The target is a capsid protein.

Target sequence: MQIVGHVRFKEIEQLLAEHGLNDGGEVQKFIDNEVMRQSLPYMPNMNGVLQNAMMSQTVIGSGEIRQNTPYARYQYYGVLFVDPITLKGSFYDARTGRHWSRKGVAKIPDPNGRMLTYNTSKNALAGSHWFDRAMKDHGESIGRAAARLAKGRFVK

Starting nanobody, numbered sequentially along the chain: EVQLVESGGGLVQPGRSLTLSCAASGFTVDTYAMGWYRQAPGKQRELVAAIFASITKYADSVKGRFTISRDNAKNSIYLQMNSLRPEDTALYYCARAYLARGKFPPEYWGQGTQVTVSS

Predicted structure:
């Protein structure tokens, strides 16, 4: 299951166009890098699976941040999936840090509307919608830093 | 201007320890992925260790022996090398990279510091 975050700043694209510059992708590479870095504290951290997927699957400079892992969309939107017979979620083994369920049983969205709860022991801000929350908190500062970088390229 | 300046290399006996330092200027070390690479004579440059945000990564050949760290107040990264072996002999480079996988080469390199492990 894949999550794609789009990270483009029209203000910066307009600034570069006003000066007739092809930025060579350097400003977009900075933007992609900063959005990934600022999102890390908001992500659930279960053996680094989501973090490694983001860093291995994202192409720096593309304007897109990608995560493709089992259950990624369920974790992003906070949806609890349950056994269709027992109505219980995945079983968590604290010794191994692994989630497991009955073999060969397809899970369904919880018919009672229960949502996931997130372990915050490693990341105090861990929760659903980590890109949206990170951009709400840091998007303006990222945009300002990218604008400063874009302006520096005009001298070159 | 981005600069990376390595120090702490030298000649050491097998089994001993050495600490490499990399002082950065022109940016803050917590903004990018930072790493140590090494190149032995006649070989390709290889990743030794990387640090980005709270995540560290190591080459299999150095796991358990080497430790990368970052000091934001000194704008520096370090490589603690324990239980050194002759195969660790190489020119060690500090590097800055984007947070993505190591398939993209680092954007900036230091000049390197020589580590020689021999009896």
């Amino acid at each position: 299951m894949q999550i794609v975050g789009h990270v483009r700043f029209k203000e910066i694209e307009q600034l570069l166009a006003e000066h007739g510059l092809n930025d060579g992708g350097e400003v977009q590479k900075f933007i992609d890098n900063e959005v990934m870095r600022q999102s890390l504290p908001y992500m659930p951290n279960m053996n680094g699976v989501l973090q490694n997927a983001m860093m291995s699957q994202t192409v720096i400079g593309s304007g897109e941040i990608r995560q493709n892992t089992p259950y990624a969309r369920y974790q992003y939107y906070g949806v609890l999936f349950v056994d269709p017979i027992t109505l219980k979620g995945s079983f968590y083994d604290a010794r191994t840090g692994r989630h497991w369920s009955r073999k060969g049983v397809a899970k369904i969205p919880d018919p009672n509307g229960r949502m996931l709860t997130y372990n915050t022991s490693k990341n105090a801000l861990a929760g659903s919608h980590w890109f949206d929350r990170a951009m709400k908190d840091h998007g303006e500062s990222i945009g300002r830093a990218a604008a400063r970088l874009a302006k520096g390229r005009f001298v070159k | 201007e981005v600069q990376l300046v390595e120090s702490g290399g030298g000649l050491v006996q097998p089994g001993r320890s050495l600490t490499l330092s990399c002082a950065a200027s022109g940016f803050t070390v917590d903004t990018y992925a930072m790493g140590w690479y090494r190149q032995a004579p006649g070989k390709q440059r290889e990743l030794v260790a990387a640090i980005f945000a709270s995540i560290t990564k190591y080459a299999d050949s150095v796991k358990g022996r080497f430790t990368i760290s970052r000091d934001n107040a000194k704008n520096s990264i370090y490589l603690q090398m324990n239980s050194l072996r002759p195969e660790d002999t190489a020119l060690y480079y500090c590097a800055r990279a984007y947070l993505a996988r190591g398939k993209f080469p680092p954007e900036y390199w230091g000049q390197g510091t020589q580590v020689t492990v021999s009896s």

All structures and effects on binding described here are computed predictions, not measurements.

## Round 1

Problem: What happens when the nanobody receives D30Q in its CDR1 loop and R101V in CDR3?

Solution: The pair is predicted to diminish binding greatly. Originally, D30 grazes target R37, while R101 rests against target S56 and forms a backbone hydrogen bond with target M55. The variant cannot be placed reliably, so its contacts are unknown. The starting design remains the running best.

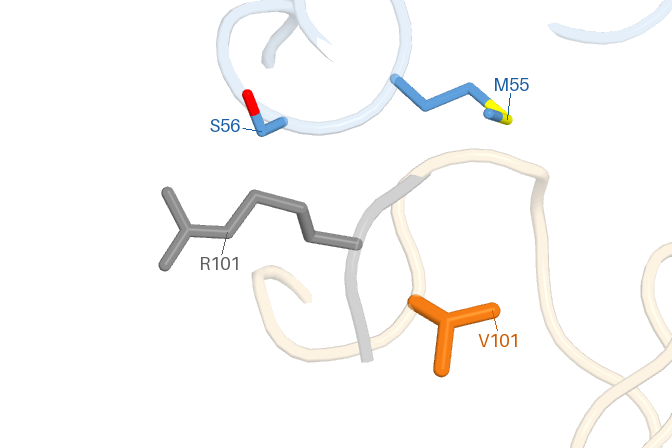
R101V beside target M55 and S56, with the old side chain gray, the new one orange and target residues blue. These views use one predicted model apiece and draw its polar contacts as dashes; some don't hold up in repeat predictions, and the text doesn't count them.

## Round 2

Problem: How do two asparagines fare, Y32N in CDR1 and I55N in CDR2?

Solution: They are predicted to impair binding severely. Binder Y32 brushes target F30 and N33, and binder I55 leans on target M55. The new arrangement is uncertain, but a small polar amide may be a poor partner for methionine.

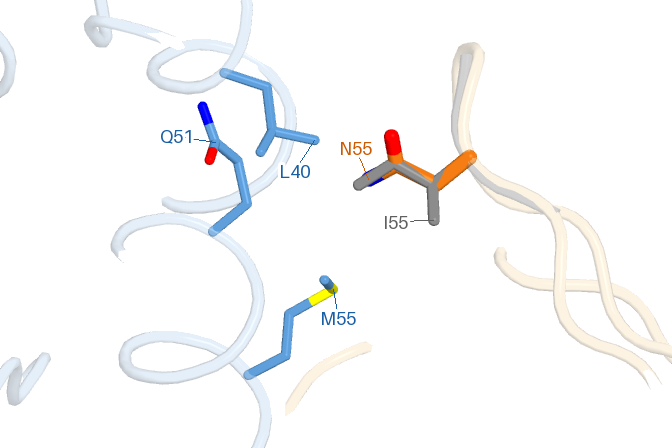
I55N overlaid on the earlier pose, with target L40, Q51 and M55.

## Round 3

Problem: Suppose aromatic replaces aromatic, with F52Y in CDR2 and Y98W in CDR3. What follows?

Solution: Predicted binding is essentially unchanged. Either ring at binder position 52 meets target M55. W98 keeps the tyrosine's contacts with target K29, N33 and I60 and adds F30, with no evident benefit. Both rings seem tolerated, but neither is carried forward.

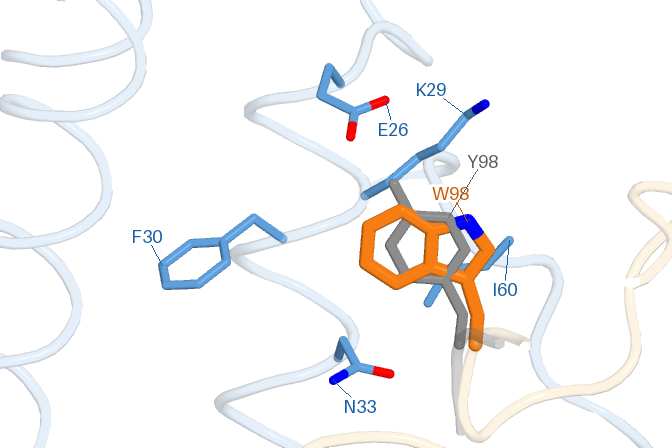
Y98W among target E26, K29, F30, N33 and I60.

## Round 4

Problem: What about the polar replacements I55S and Y98Q?

Solution: These are predicted to diminish binding. They remove the hydrocarbon against target M55 and the ring against target K29, N33 and I60. Lost nonpolar surface is a plausible cause, though no dependable structure emerges.

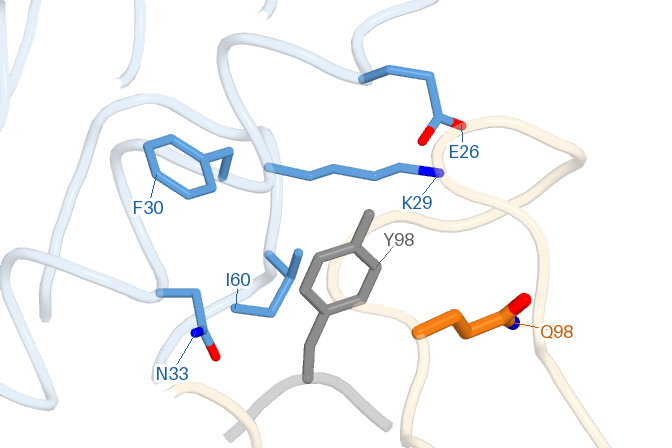
Y98Q superimposed on the earlier pose, near target K29, N33 and I60.

## Round 5

Problem: Where do Y32S and R101I take the design?

Solution: Together they are predicted to impair binding sharply. Serine drops the ring near target F30, and isoleucine puts a branched, uncharged group where arginine meets target S56. With the complex unresolved, either could be responsible.

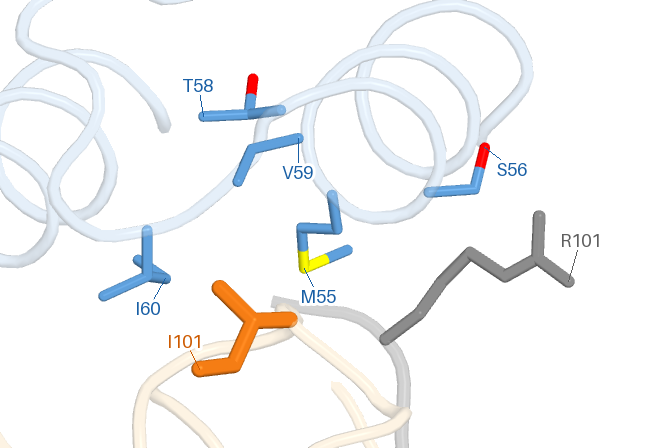
R101I laid onto the earlier pose, with target M55, S56, T58, V59 and I60.

## Round 6

Problem: What if D30Q is paired with R101M?

Solution: This is predicted to diminish binding greatly, and the binder's placement becomes unclear. Methionine offers length and flexibility, but lacks the charged tip of the arginine beside target S56. Since round 1 also contains D30Q, losing the acid near target R37 could explain both results.

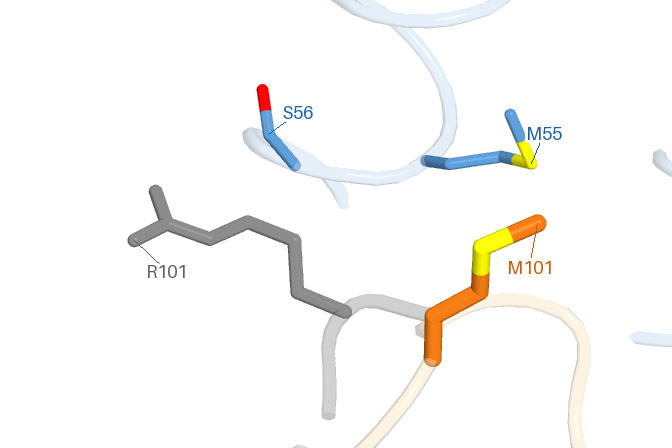
R101M next to target M55 and S56.

## Round 7

Problem: How does the nanobody respond to Y32Q with R101F?

Solution: The combination is predicted to impair binding heavily. An amide replaces the ring skimming target F30 and N33, and a rigid ring replaces the arginine at target S56. The modelled contacts are too uncertain to explain the loss.

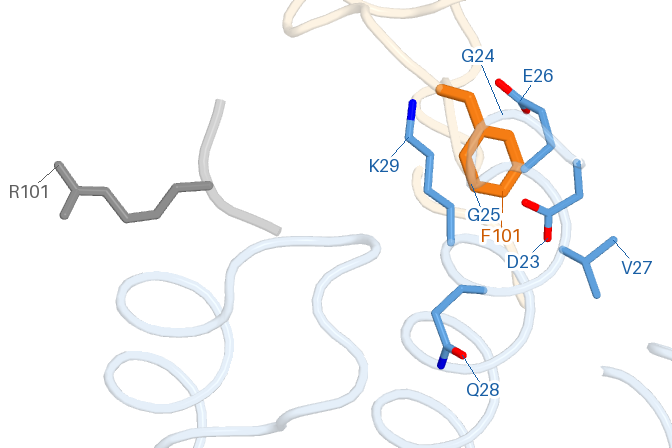
R101F overlaid on the earlier pose, with target D23 through K29.

## Round 8

Problem: What do two acids, Y32D and Y98D, do?

Solution: They are predicted to diminish binding drastically, leaving no trustworthy arrangement. Both tyrosines originally lie by target N33, with Y98 also against target K29 and I60. Aspartate might attract the lysine, but it covers little surface and is costly to withdraw from water.

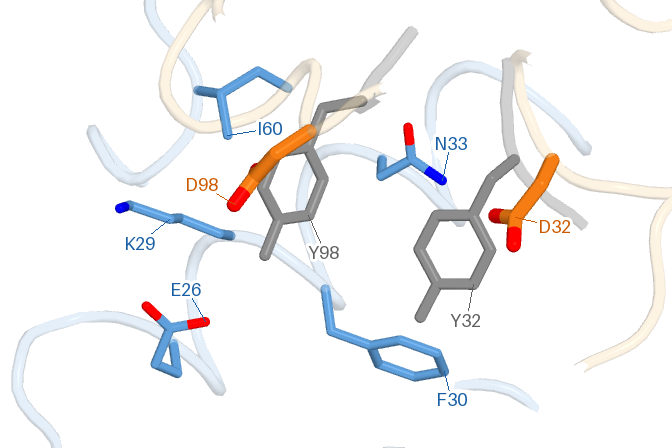
Y98D and Y32D on the earlier pose, with target E26, K29, F30, N33 and I60.

## Round 9

Problem: And two leucines in CDR3, Y98L and R101L?

Solution: These replacements are predicted to impair binding greatly. Leucine is nonpolar but lacks the flat face that tyrosine and tryptophan present to target K29, N33 and I60. Shape may therefore matter, although the new contacts are unknown and binder R101 changes too.

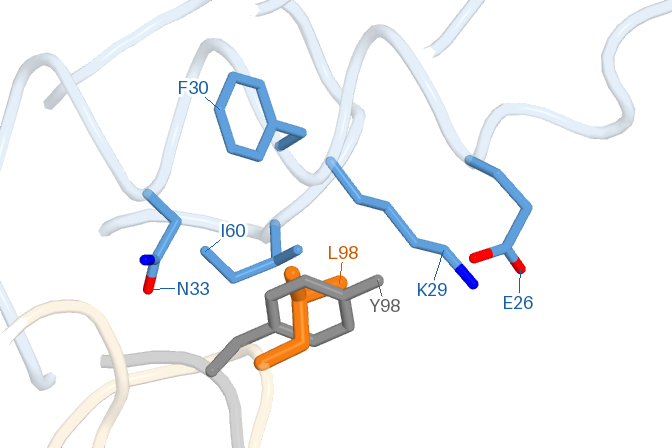
Y98L superimposed on the earlier pose, near target K29, N33 and I60.

## Round 10

Problem: What comes of F52N with the charge-preserving R101K?

Solution: The pair is predicted to diminish binding steeply, with no clear docking. Lysine keeps the positive charge of the arginine at target S56, while asparagine removes the ring against target M55. Perhaps that ring matters, or charge alone cannot stand in for arginine.

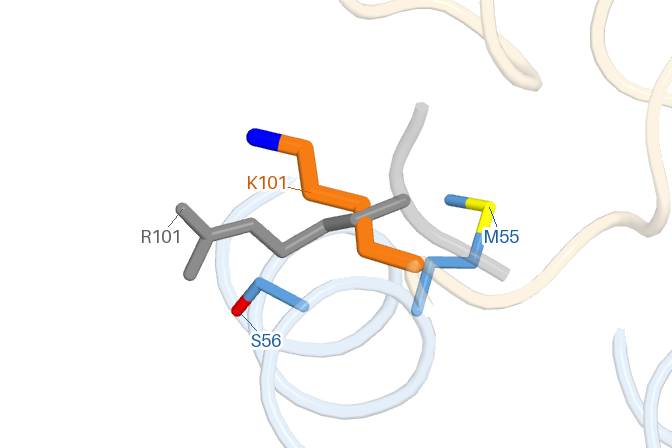
R101K beside target M55 and S56.

## Round 11

Problem: D30W enlarges one side chain and R101S shrinks another. What results?

Solution: This exchange is predicted to impair binding severely. The acid near target R37 becomes a bulky ring, and the side chain at target S56 loses most of its reach. Serine could still bond to target M55 through its backbone, but the structure is too doubtful to tell.

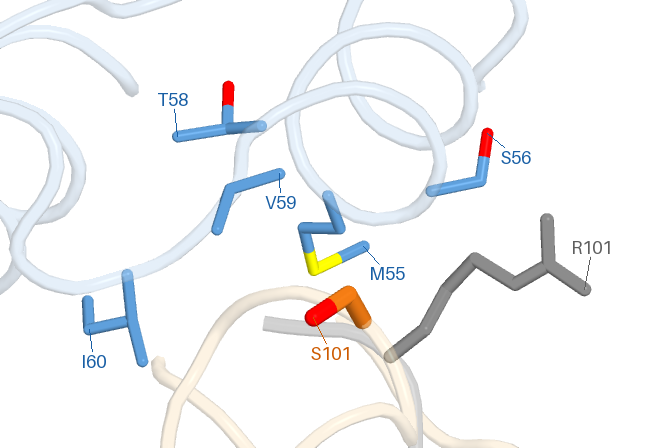
R101S with target M55, S56, T58, V59 and I60.

## Round 12

Problem: How does D30W fare alongside F52R?

Solution: The two are predicted to diminish binding greatly. Arginine brings charge where phenylalanine meets the nonpolar target M55, and any attraction between binder D30 and target R37 disappears. Both are plausible costs, but no reliable placement confirms them.

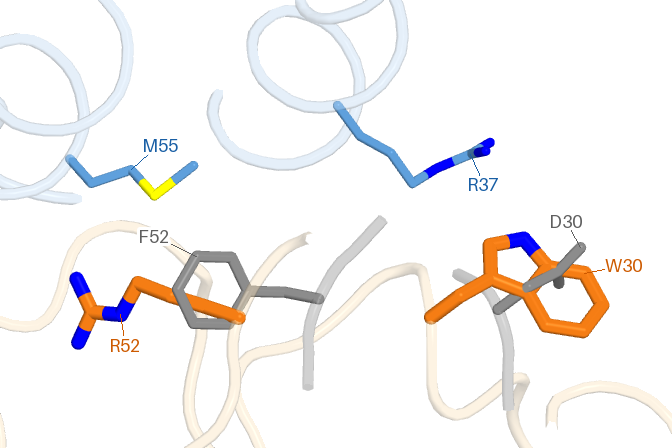
F52R and D30W with target R37 and M55.

## Round 13

Problem: What is the effect of T31L in CDR1 combined with I55N?

Solution: It is predicted to impair binding. Binder T31 bonds to target N33 through backbone atoms that leucine also has, though the variant's geometry is unsettled. I55N recurs from round 2, casting suspicion on lost packing against target M55.

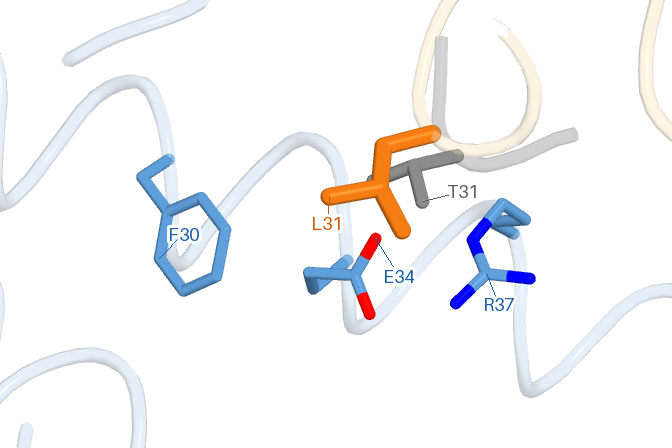
T31L near target F30, E34 and R37.

## Round 14

Problem: What follows from A53S in CDR2 and P106A in CDR3?

Solution: The pair is predicted to boost binding greatly. Whereas A53 only grazes target L40, S53 sits against target R37. Binder position 106 has no lasting target contact before or after.

The surrounding interface also shifts. Binder F52 leaves target M55 for N33 and M36. Binder T31 gains target E34 but loses its hydrogen bond to N33, and binder Y98 also parts from that asparagine. A small hydroxyl may suit the arginine's polar surroundings, and removing proline may let CDR3 settle differently, but their contributions cannot be separated. Both replacements enter the running best.

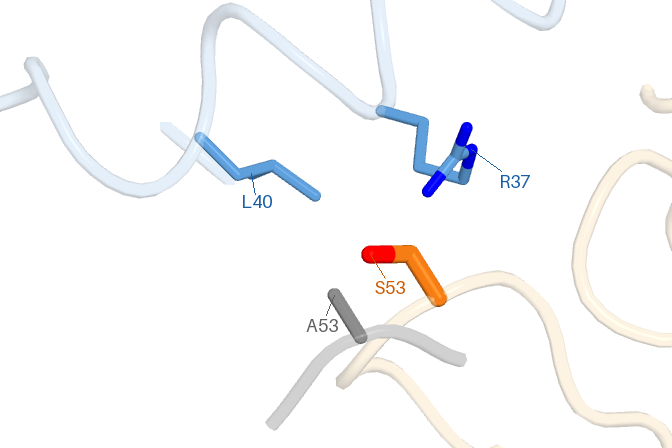
A53S beside target R37 and L40.

## Round 15

Problem: On this background, what do Y32Q and, in CDR3, E107Q do?

Solution: They are predicted to diminish binding sharply. Binder E107 lies near the like-charged target E26 but forms a salt bridge with target K29, whereas neutral Q107 merely brushes both. Q32 keeps a light touch on target N33 and loses E26 and F30, while binder F52 regains target M55. The salt bridge may be worth more than relief from repulsion, although the missing tyrosine could contribute. Neither replacement is kept.

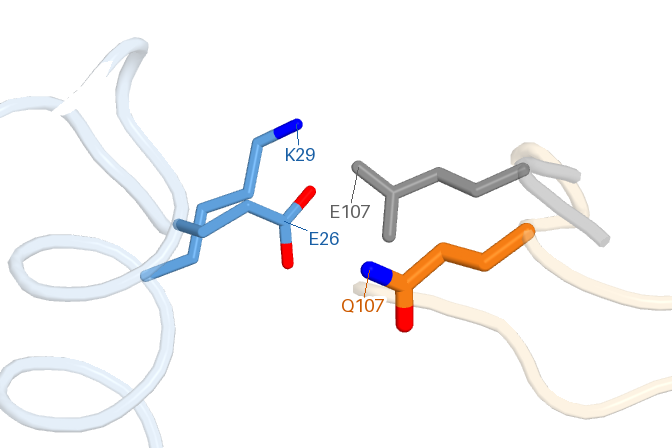
E107Q with target E26 and K29.

## Round 16

Problem: How do I55L in CDR2 and F104Y in CDR3 compare with the running best?

Solution: They are predicted to improve binding. Binder L55 retains the isoleucine's contacts with target L40 and M55 and also reaches Q51. Y104 touches target M55 more lightly than phenylalanine does. Leucine's branching may fit this largely nonpolar patch better, though it is not tested alone. Both replacements are carried forward.

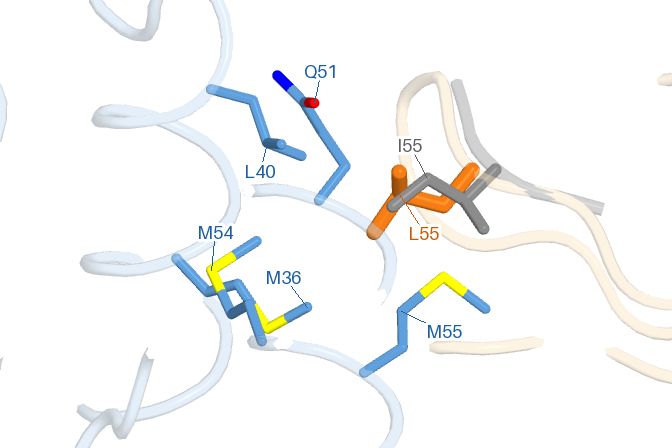
I55L among target M36, L40, Q51, M54 and M55.

## Round 17

Problem: What happens when two CDR3 arginines become tyrosines, R96Y and R101Y?

Solution: The change is predicted to impair binding greatly. In the running best, R96 forms a salt bridge with target E26, while R101 lies along target Q57 and V59 and bonds to the backbone of T58. Tyrosine cannot supply that salt bridge, which may help explain why the variant finds no convincing position. The running best stands.

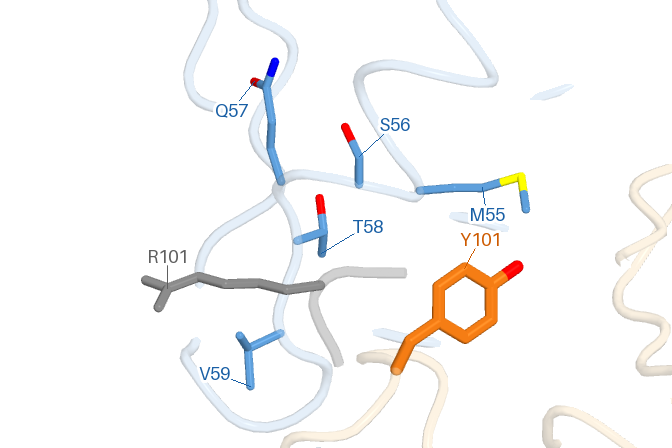
R101Y overlaid on the earlier pose, with target M55 through V59.

## What the target wants

The best design overall comes from round 16 and carries A53S, I55L, F104Y and P106A. Together these are predicted to boost binding greatly over the start, with moderate confidence in the modelled interface.

Final sequence: EVQLVESGGGLVQPGRSLTLSCAASGFTVDTYAMGWYRQAPGKQRELVAAIFSSLTKYADSVKGRFTISRDNAKNSIYLQMNSLRPEDTALYYCARAYLARGKYPAEYWGQGTQVTVSS

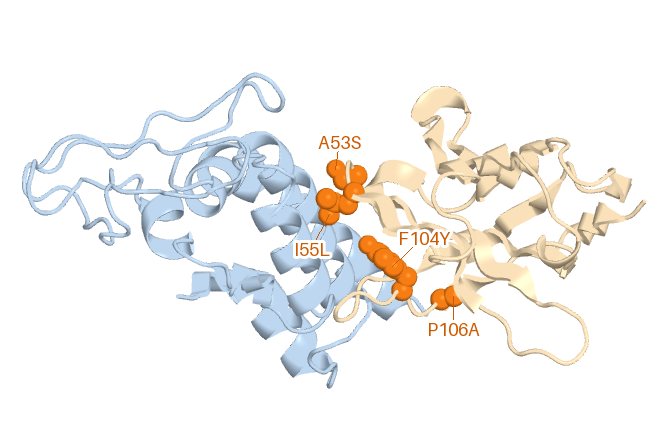
The final complex, with the target pale blue, the binder pale orange and side chains that differ from the start as orange spheres.

In CDR2, the predictions favor an aromatic ring at 52 against target N33, M36 and R37, a small polar serine at 53 beside target R37, and leucine at 55 against target L40, Q51 and M55. In CDR1, they retain T31 against target F30 and E34.

In CDR3, they favor an aromatic at 98 against target K29 and I60, and nonpolar L99 against target M36 and M55. The backbones of binder L99, R101 and G102 bond to those of target I60, T58 and M55, respectively, so loop shape probably matters. Complementary charges complete the interface, with binder R96 facing target E26 and binder E107 facing target K29. Binder Y104 and A106 belong to the favored combination, although their own roles are unclear.

The predictions disfavor removing the binder's rings at 32, 52 or 98, making 55 polar, neutralizing 96 or 107, and replacing D30 or R101. Every replacement is tested with a partner, so these preferences are firmer for the pairs than for any single position.